Researcher: The target is a transposase zinc-binding domain-containing protein from an Actinobacteria bacterium: MTGGFSGDTAAVNPIAEIFDFAGQVTGQPPTRVEIQLAVRAVCVHAAESWQHGMFCANCHVRFPCRLHRWGCRVLAAAGWSEETVAAVCADFRRTGCPPWELPPTESGTA

The starting binder is a nanobody, numbered sequentially along its chain: QVQLVESGGGLVQPGRSLRLSCAASGYTSISYMMAWYRQAPGKQRELVASIFRSGITNYADSVKGRFTISRDNGKNTVYLQMNSLKPEDTAVYYCNVMIDGYWGQGTQVTVSS

The predicted pose of the binder on its target:
């Protein structure tokens, strides 16, 4: 009977851990620019299925890569849930519309 | 200039429904990420519902099954249908572009017996 501790990192969900700690984070909230970069990071560095497991679509290292993890930390600190991050990434992959860009405005003035 | 105007709030009894509207002007399209937030007195603003370009929606656990976000791109308007309202839904409701864009003044929803 060998049901003891497992060292298999494929069974660990490090993304869920990031969002579990978000309510304990103190300090200044992320800036608008940091949020934009974080949205880009999670969407571009998304999970991609390969024969040997999940890899980052941009870096080709094991998912989640450092930039995906950083983006999740920023968005968690900004009040986003893990579900919302997953949904925005899926929407980007389906539509190709970059969610980190602001919508076009009519006159081009802020 | 960009402007978001919320409307449709009011005073209602528990169990009743309200439909909030968010009219966006200054954008050529609202097919990007849009959300409704709410803020009760003395509490932090919280995400209530979001809708993405694709039409995929997400909801806070406290409102799932009761609230529905939708949008009419032809009218540059986002809606929040709120059914089975409870006193804990009392708050000022705001719509927003999710990448911390522009905020309106909000619309008050009060649920009281």
């Amino acid at each position: 009977m060998t049901g003891g501790f497992s060292g298999d990192t494929a069974a660990v969900n490090p993304i869920a851990e990031i969002f579990d700690f978000a309510g304990q984070v103190t300090g200044q909230p992320p800036t608008r620019v940091e949020i934009q970069l974080a949205v880009r990071a999670v969407c571009v560095h998304a999970a991609e299925s390969w024969q040997h497991g999940m890899f980052c679509a941009n870096c080709h290292v094991r998912f989640p890569c450092r930039l995906h993890r950083w983006g999740c930390r920023v968005l968690a600190a900004a009040g986003w849930s893990e579900e919302t991050v997953a949904a925005v990434c899926a929407d980007f992959r389906r539509t190709g519309c970059p969610p980190w860009e602001l919508p076009p405005t009519e006159s081009g003035t802020a | 200039q960009v402007q978001l105007v919320e409307s449709g709030g009011g005073l209602v009894q528990p169990g009743r429904s309200l439909r909030l509207s968010c009219a966006a002007s200054g954008y050529t399209s609202i097919s990007y990420m849009m959300a409704w937030y709410r803020q009760a007195p003395g509490k932090q603003r919280e995400l209530v519902a979001s809708i993405f370009r694709s039409g995929i929606t997400n909801y806070a656990d406290s409102v799932k099954g009761r609230f529905t976000i939708s949008r009419d791109n032809g009218k540059n308007t986002v809606y929040l249908q709120m059914n089975s309202l409870k006193p804990e839904d009392t708050a000022v409701y705001y719509c927003n572009v999710m990448i911390d864009g522009y905020w309106g003044q909000g619309t008050q929803v009060t649920v009281s017996s």

Where does it sit?

Modeller: CDR1 lies along the target's P103–E106 loop, CDR2 meets the helix bearing A87, V88 and D91, and CDR3 reaches the target's W80, P99 and W100. All structures and outcomes here are computed, not measured.

Researcher: How does the F52H mutant, in CDR2, compare with the starting design?

Modeller: It is predicted to fall short. F52 rests against the target's A87, V88 and D91, and with histidine there is no reliable pose. A more polar ring probably suits that largely nonpolar patch less well.

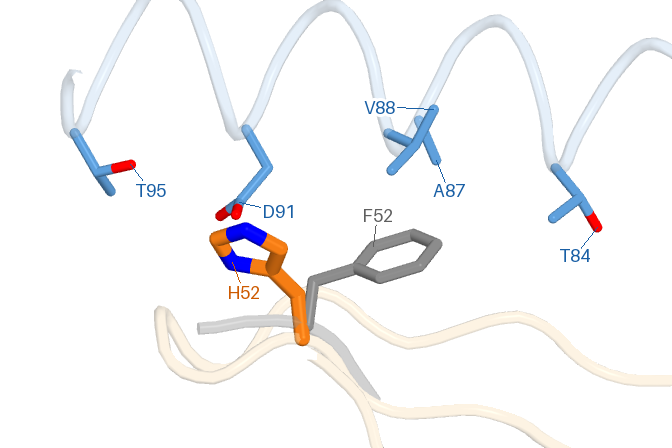
F52H near the target's A87, V88 and D91, with the old side chain gray, the new one orange and target residues blue. The close-ups each come from a single predicted structure, whose polar contacts are dashed; the text counts only contacts that most of the models share.

Researcher: Suppose Y32D were present in CDR1. Would this be a poorer binder?

Modeller: Yes, a poorer one, by prediction. Y32 lies against the target's P103 and P104, and the mutant's placement is uncertain. Aromatic rings pack well on prolines, which a short, charged aspartate is unlikely to imitate.

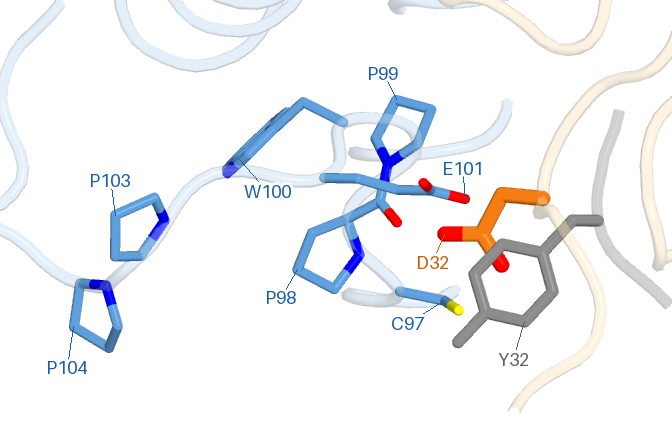
Y32D near the target's P99, P103 and P104.

Researcher: Does the G101N mutant, in CDR3, bind more tightly?

Modeller: Yes, it is predicted to. Glycine has no steady contact, whereas asparagine grazes the target's P30, T31 and R32, and binder N58 gains a hydrogen bond to target T84. Contacts this light hardly explain the gain, though replacing glycine may steady the loop. This becomes the best design so far.

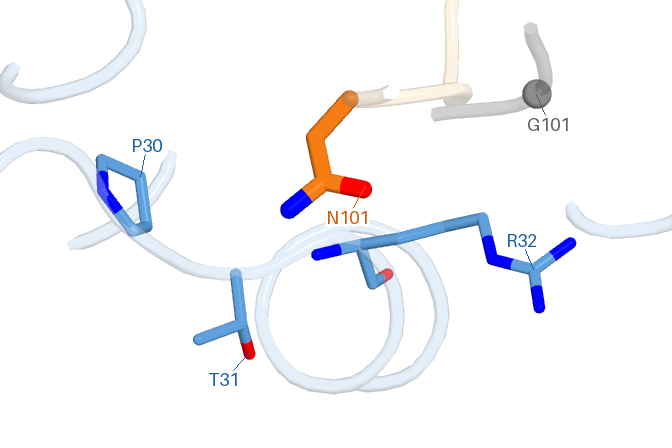
G101N beside the target's P30, T31 and R32.

Researcher: How does adding Y27W and M33V in CDR1, with D100Y in CDR3, compare?

Modeller: The prediction falls far short. Beforehand, Y27 contacts the target's P103 and T105, M33 its V88 and P99, and D100 just reaches its R32. The mutant has no dependable pose, and no single mutation can be blamed.

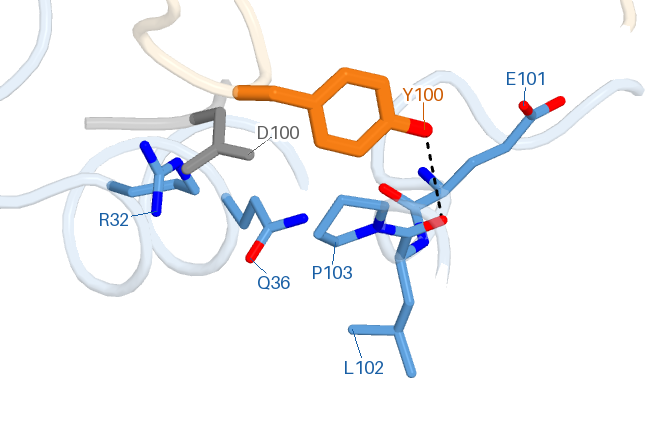
D100Y near the target's R32, Q36 and L102.

Researcher: Would I99R in CDR3 weaken the best design so far?

Modeller: Yes, greatly, according to the prediction. I99 nestles among the target's I35, Q36, W100, E101 and L102. With arginine the binder cannot be placed confidently, plausibly because a long, charged side chain fits poorly in these largely hydrophobic surroundings.

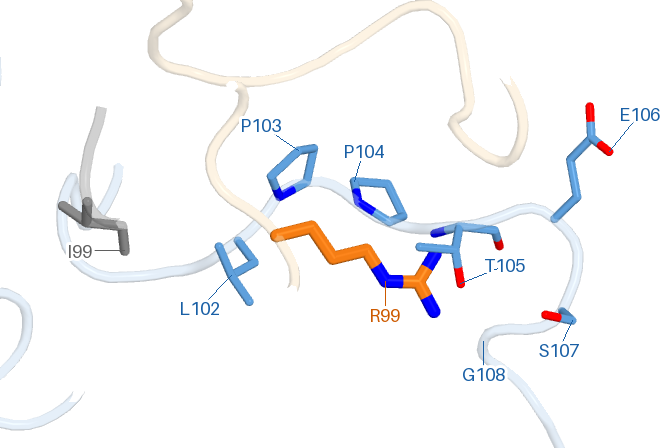
I99R with the target's L102 to G108.

Researcher: Does N101R bind more tightly?

Modeller: No, modelled binding is much weaker. Asparagine's light contact with the target's P30, T31 and R32 gives way to an uncertain pose. Arginine would bring bulk and positive charge beside R32, a possible cause.

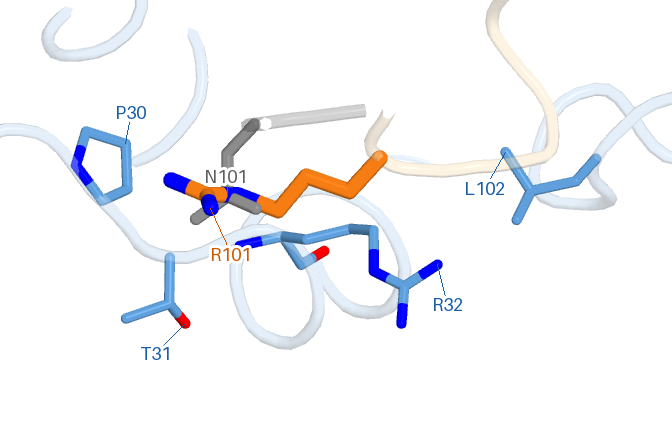
N101R near the target's P30, T31 and R32.

Researcher: How does a mutant with T28I, Y32W, S54E and M98L, spanning all three CDRs, compare?

Modeller: It is expected to bind less well. Originally, T28 hydrogen-bonds to the target's P104 backbone, Y32 lies on its L102–P104, S54 hydrogen-bonds to its D91, and M98 meets its W80. No clear pose remains. Glutamate could repel D91, but its effect is not isolated.

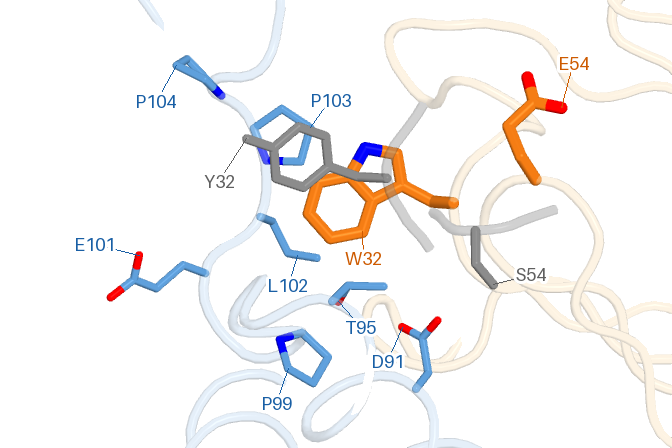
Y32W and S54E with the target's D91, L102, P103 and P104.

Researcher: Suppose CDR1 carried G26P. Would binding suffer?

Modeller: Yes, the prediction is poorer. G26 forms a backbone hydrogen bond with the target's E106, and the mutant's pose is doubtful. Proline restricts the backbone and lacks an amide hydrogen, so it may disrupt that pairing.

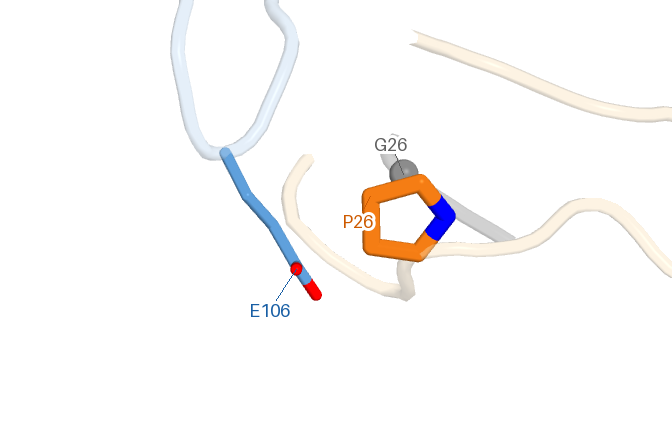
G26P beside the target's E106.

Researcher: Do I30N and S31L in CDR1, with F52L and S54T in CDR2, tighten binding?

Modeller: Yes, predicted binding is much tighter. Position 30 stays clear of the target, while L31 gains contact with target P103. L52 keeps only target D91, and T54 skims D91 and R94 without serine's hydrogen bond. Binder Y32 leaves P103 for the target's V88 and D91, hydrogen-bonding to the latter. Binder M33 loses target P99, and R53 its packing on target C97. The smaller leucine may make room for Y32, but credit belongs to the set. All four carry forward.

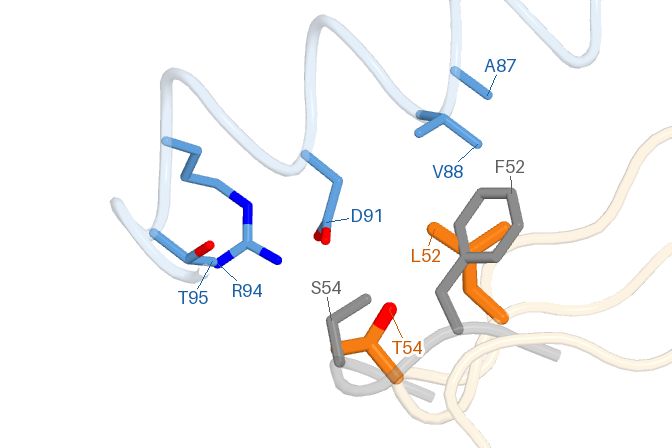
F52L and S54T near the target's V88, D91 and R94.

Researcher: How do I56T, T57A and N58I in CDR2 compare with that design?

Modeller: Together they are predicted to outperform it. Position 56 loses a faint contact with target D91, and 57 has none either way. Where N58 only brushes the target's E83, T84 and A87, isoleucine settles against them. That added nonpolar packing is a plausible cause, though not tested alone. This is now the best design so far.

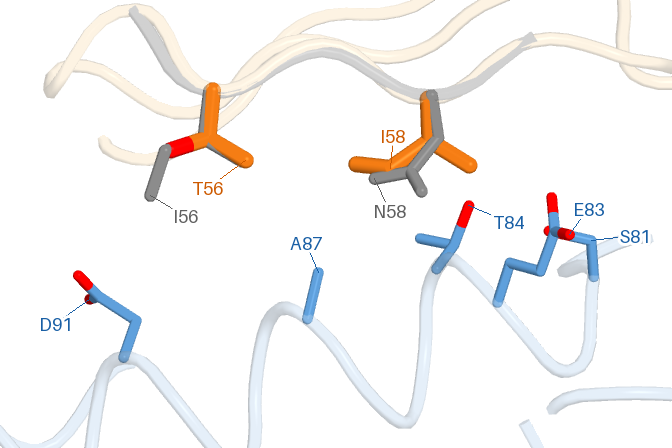
N58I and I56T with the target's E83, T84, A87 and D91.

Researcher: Would S29D in CDR1 make a poorer binder?

Modeller: No, it is modelled as about equally good. Serine grazes the target's P103 and P104, and aspartate only P103. This position seems peripheral enough to tolerate a charge. S29 stays.

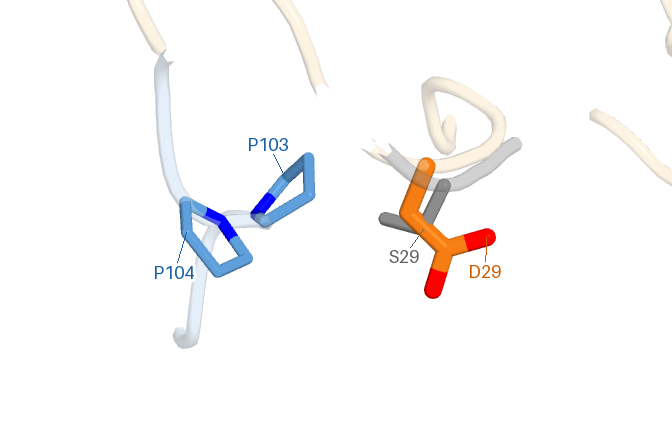
S29D beside the target's P103 and P104.

Researcher: Does combining G26P, M33S and I58T give tighter binding?

Modeller: No, computed binding is far weaker. P26 loses the bond to target E106, and S33 gives up methionine's contacts with target W80, T84 and V88. T58 hydrogen-bonds to target T84 but leaves E83 and A87. The binder shifts, and its Y27 and T28 lose contacts along the target's P103–T105. New contacts from binder Y32 and Y37 apparently cannot compensate.

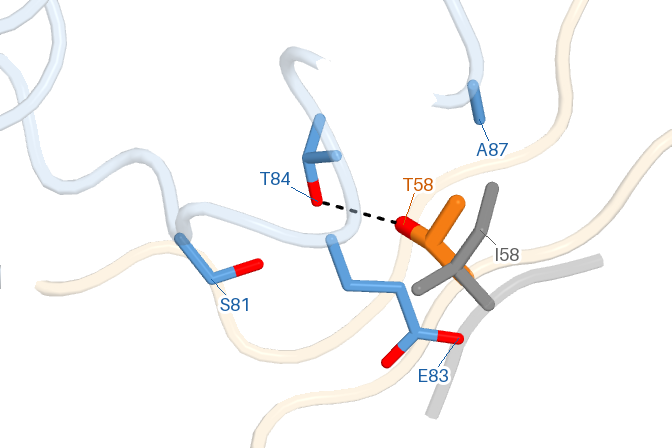
I58T near the target's E83, T84 and A87.

Researcher: How does the mutant with L31T, M33L and L52F compare?

Modeller: Its predicted affinity closely matches the best design so far. T31 loses target P103 and L33 keeps only target W80, while F52 regains the target's A87 and V88. Elsewhere, binder Q44 gains a hydrogen bond to the target's G23 backbone, I58 leaves target A87, and D100 loses a salt bridge with target R32. Gains and losses may cancel, and none of these mutations is kept.

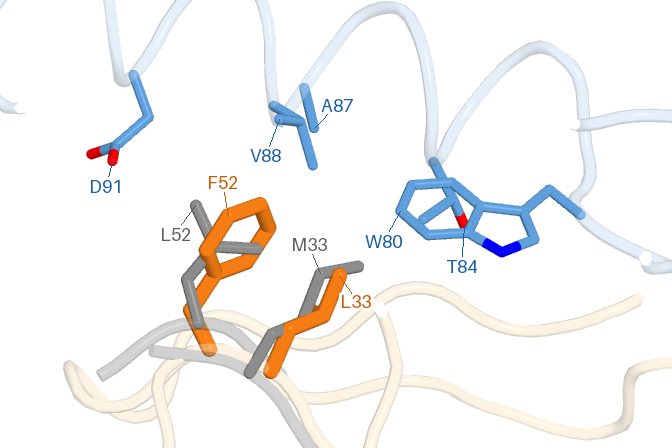
M33L and L52F with the target's W80, A87, V88 and D91.

Researcher: Suppose I99N were present. Would it be a poorer binder?

Modeller: Yes, that is the prediction. In this design I99 sits against the target's Q36, V39, W80 and P99. Asparagine trades that packing for a hydrogen bond to the target's P99 backbone. As with arginine, a polar group seems a poor substitute here.

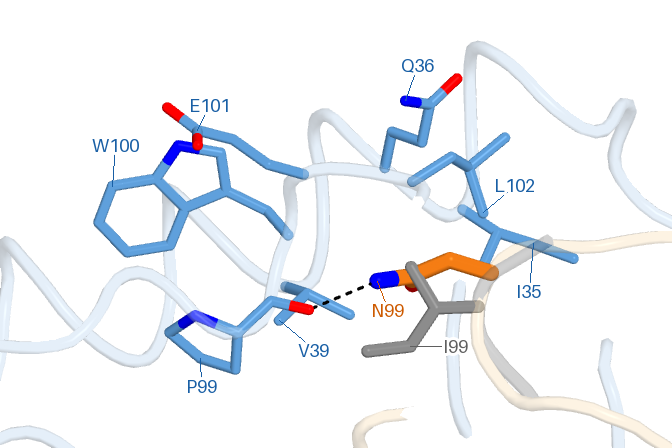
I99N among the target's Q36, V39 and P99.

Researcher: Does D100E bind more tightly?

Modeller: No, predicted binding is essentially unchanged. Glutamate keeps the backbone hydrogen bond to target R32 and the contact with target L102, but not the salt bridge, which therefore looks dispensable. Binder Y27 also loses target T105, and T28 its backbone pairing with target P104. D100 stays.

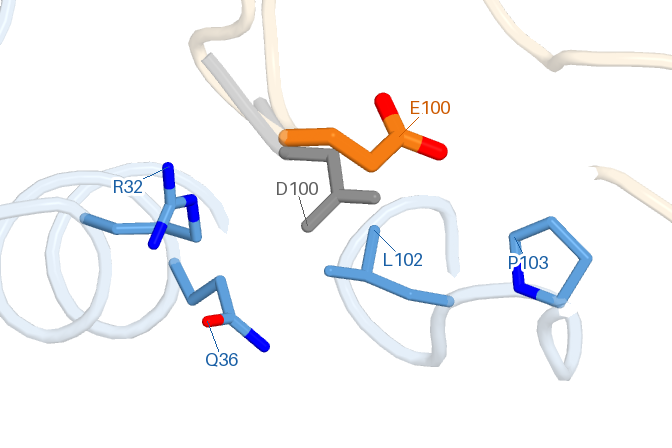
D100E near the target's R32 and L102.

Researcher: How do Y27I and S29V in CDR1, with R53H and I58L in CDR2, compare?

Modeller: They fall far short in the prediction. I27 loses target P103 and scarcely reaches T105, V29 makes no steady contact, and L58 retains only target A87. Binder T28 loses its hydrogen bonds to target P104, and Y32 leaves target V88. H53 gains the target's P99 and L102, and binder L52 and T54 add helix contacts, but the loosened CDR1 and reduced packing at 58 probably outweigh them.

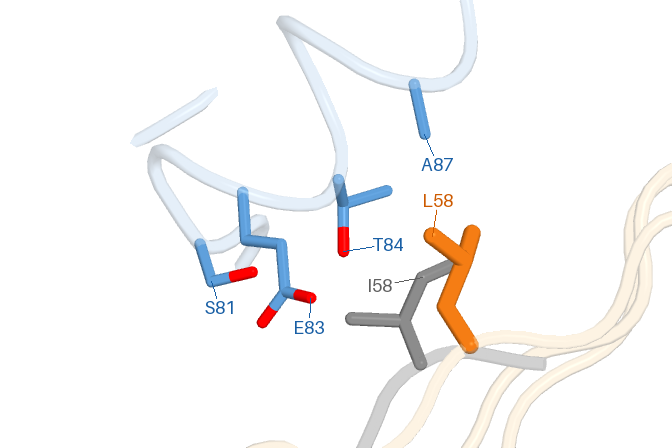
I58L near the target's E83, T84 and A87.

Researcher: Would M98L, I99V and N101L in CDR3 make a poorer binder?

Modeller: Yes, a much poorer one is predicted. L98 still meets target W80. V99 keeps W80 and gains target I35 but loses the target's Q36, V39 and P99, while position 101 moves from target I35 to R32. Valine may underfill isoleucine's space, though the mutations cannot be separated. Hydrophobic character alone appears insufficient.

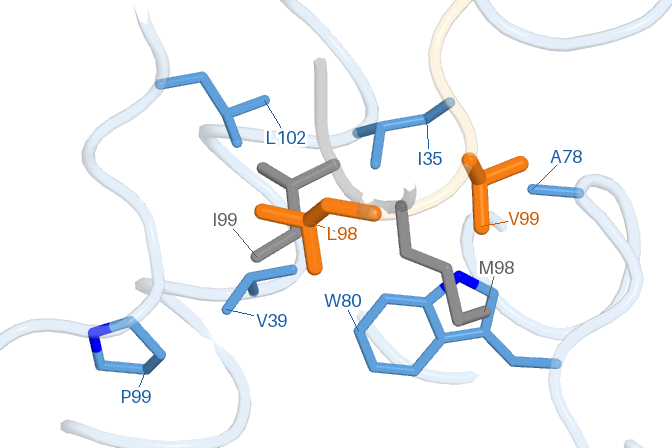
I99V and M98L with the target's I35, V39, W80 and P99.

Researcher: Does Y102F in CDR3 tighten binding?

Modeller: No, modelled binding is about the same. Phenylalanine lies more fully against target R32 than tyrosine does, to no clear benefit, so the hydroxyl seems unimportant. Y102 stays.

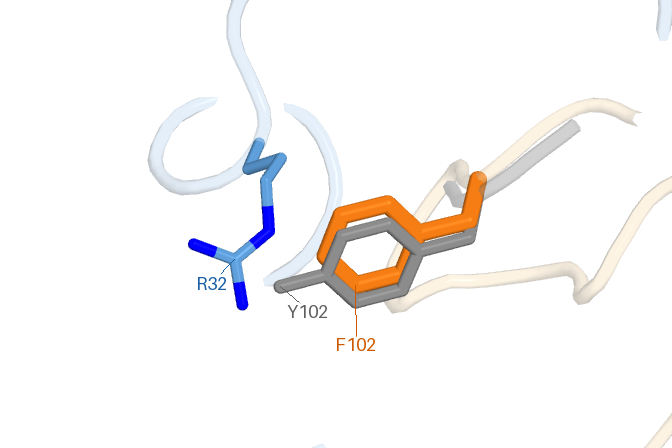
Y102F beside the target's R32.

Researcher: Which design is best overall?

Modeller: The one carrying I30N, S31L, F52L, S54T, I56T, T57A, N58I and G101N, predicted to bind far better than the start, with a confidently modelled interface: QVQLVESGGGLVQPGRSLRLSCAASGYTSNLYMMAWYRQAPGKQRELVASILRTGTAIYADSVKGRFTISRDNGKNTVYLQMNSLKPEDTAVYYCNVMIDNYWGQGTQVTVSS

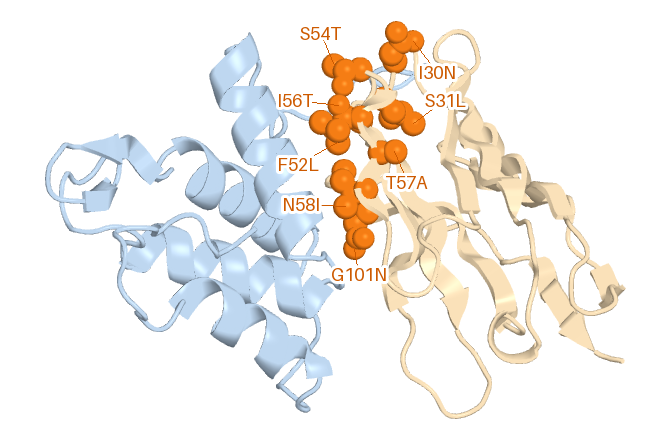
The whole final complex, with the target pale blue, the binder pale orange and side chains that differ from the start as orange spheres.

Researcher: What does this target want from a binder?

Modeller: The predictions favor nonpolar packing around its W80 and along its E83–D91 helix. Binder M98 and I99 cover W80, with isoleucine also reaching the target's V39 and P99. Methionine at 33, leucine or phenylalanine at 52, and isoleucine at 58 suit the helix, while Y32 offers both a ring and a hydrogen bond to target D91. Framework residues Y37 and L47 add contacts around the target's G79–S81.

Along the target's P103–E106 loop, they favor G26, Y27 and T28, which combine backbone hydrogen bonds with packing on proline. Near target R32, they favor asparagine at 101 and accept either acidic residue at 100. Positions 29 and 102 tolerate the changes tried.

They argue against proline at 26, aspartate at 32, histidine at 52, arginine at 101, and polar or charged side chains at 99.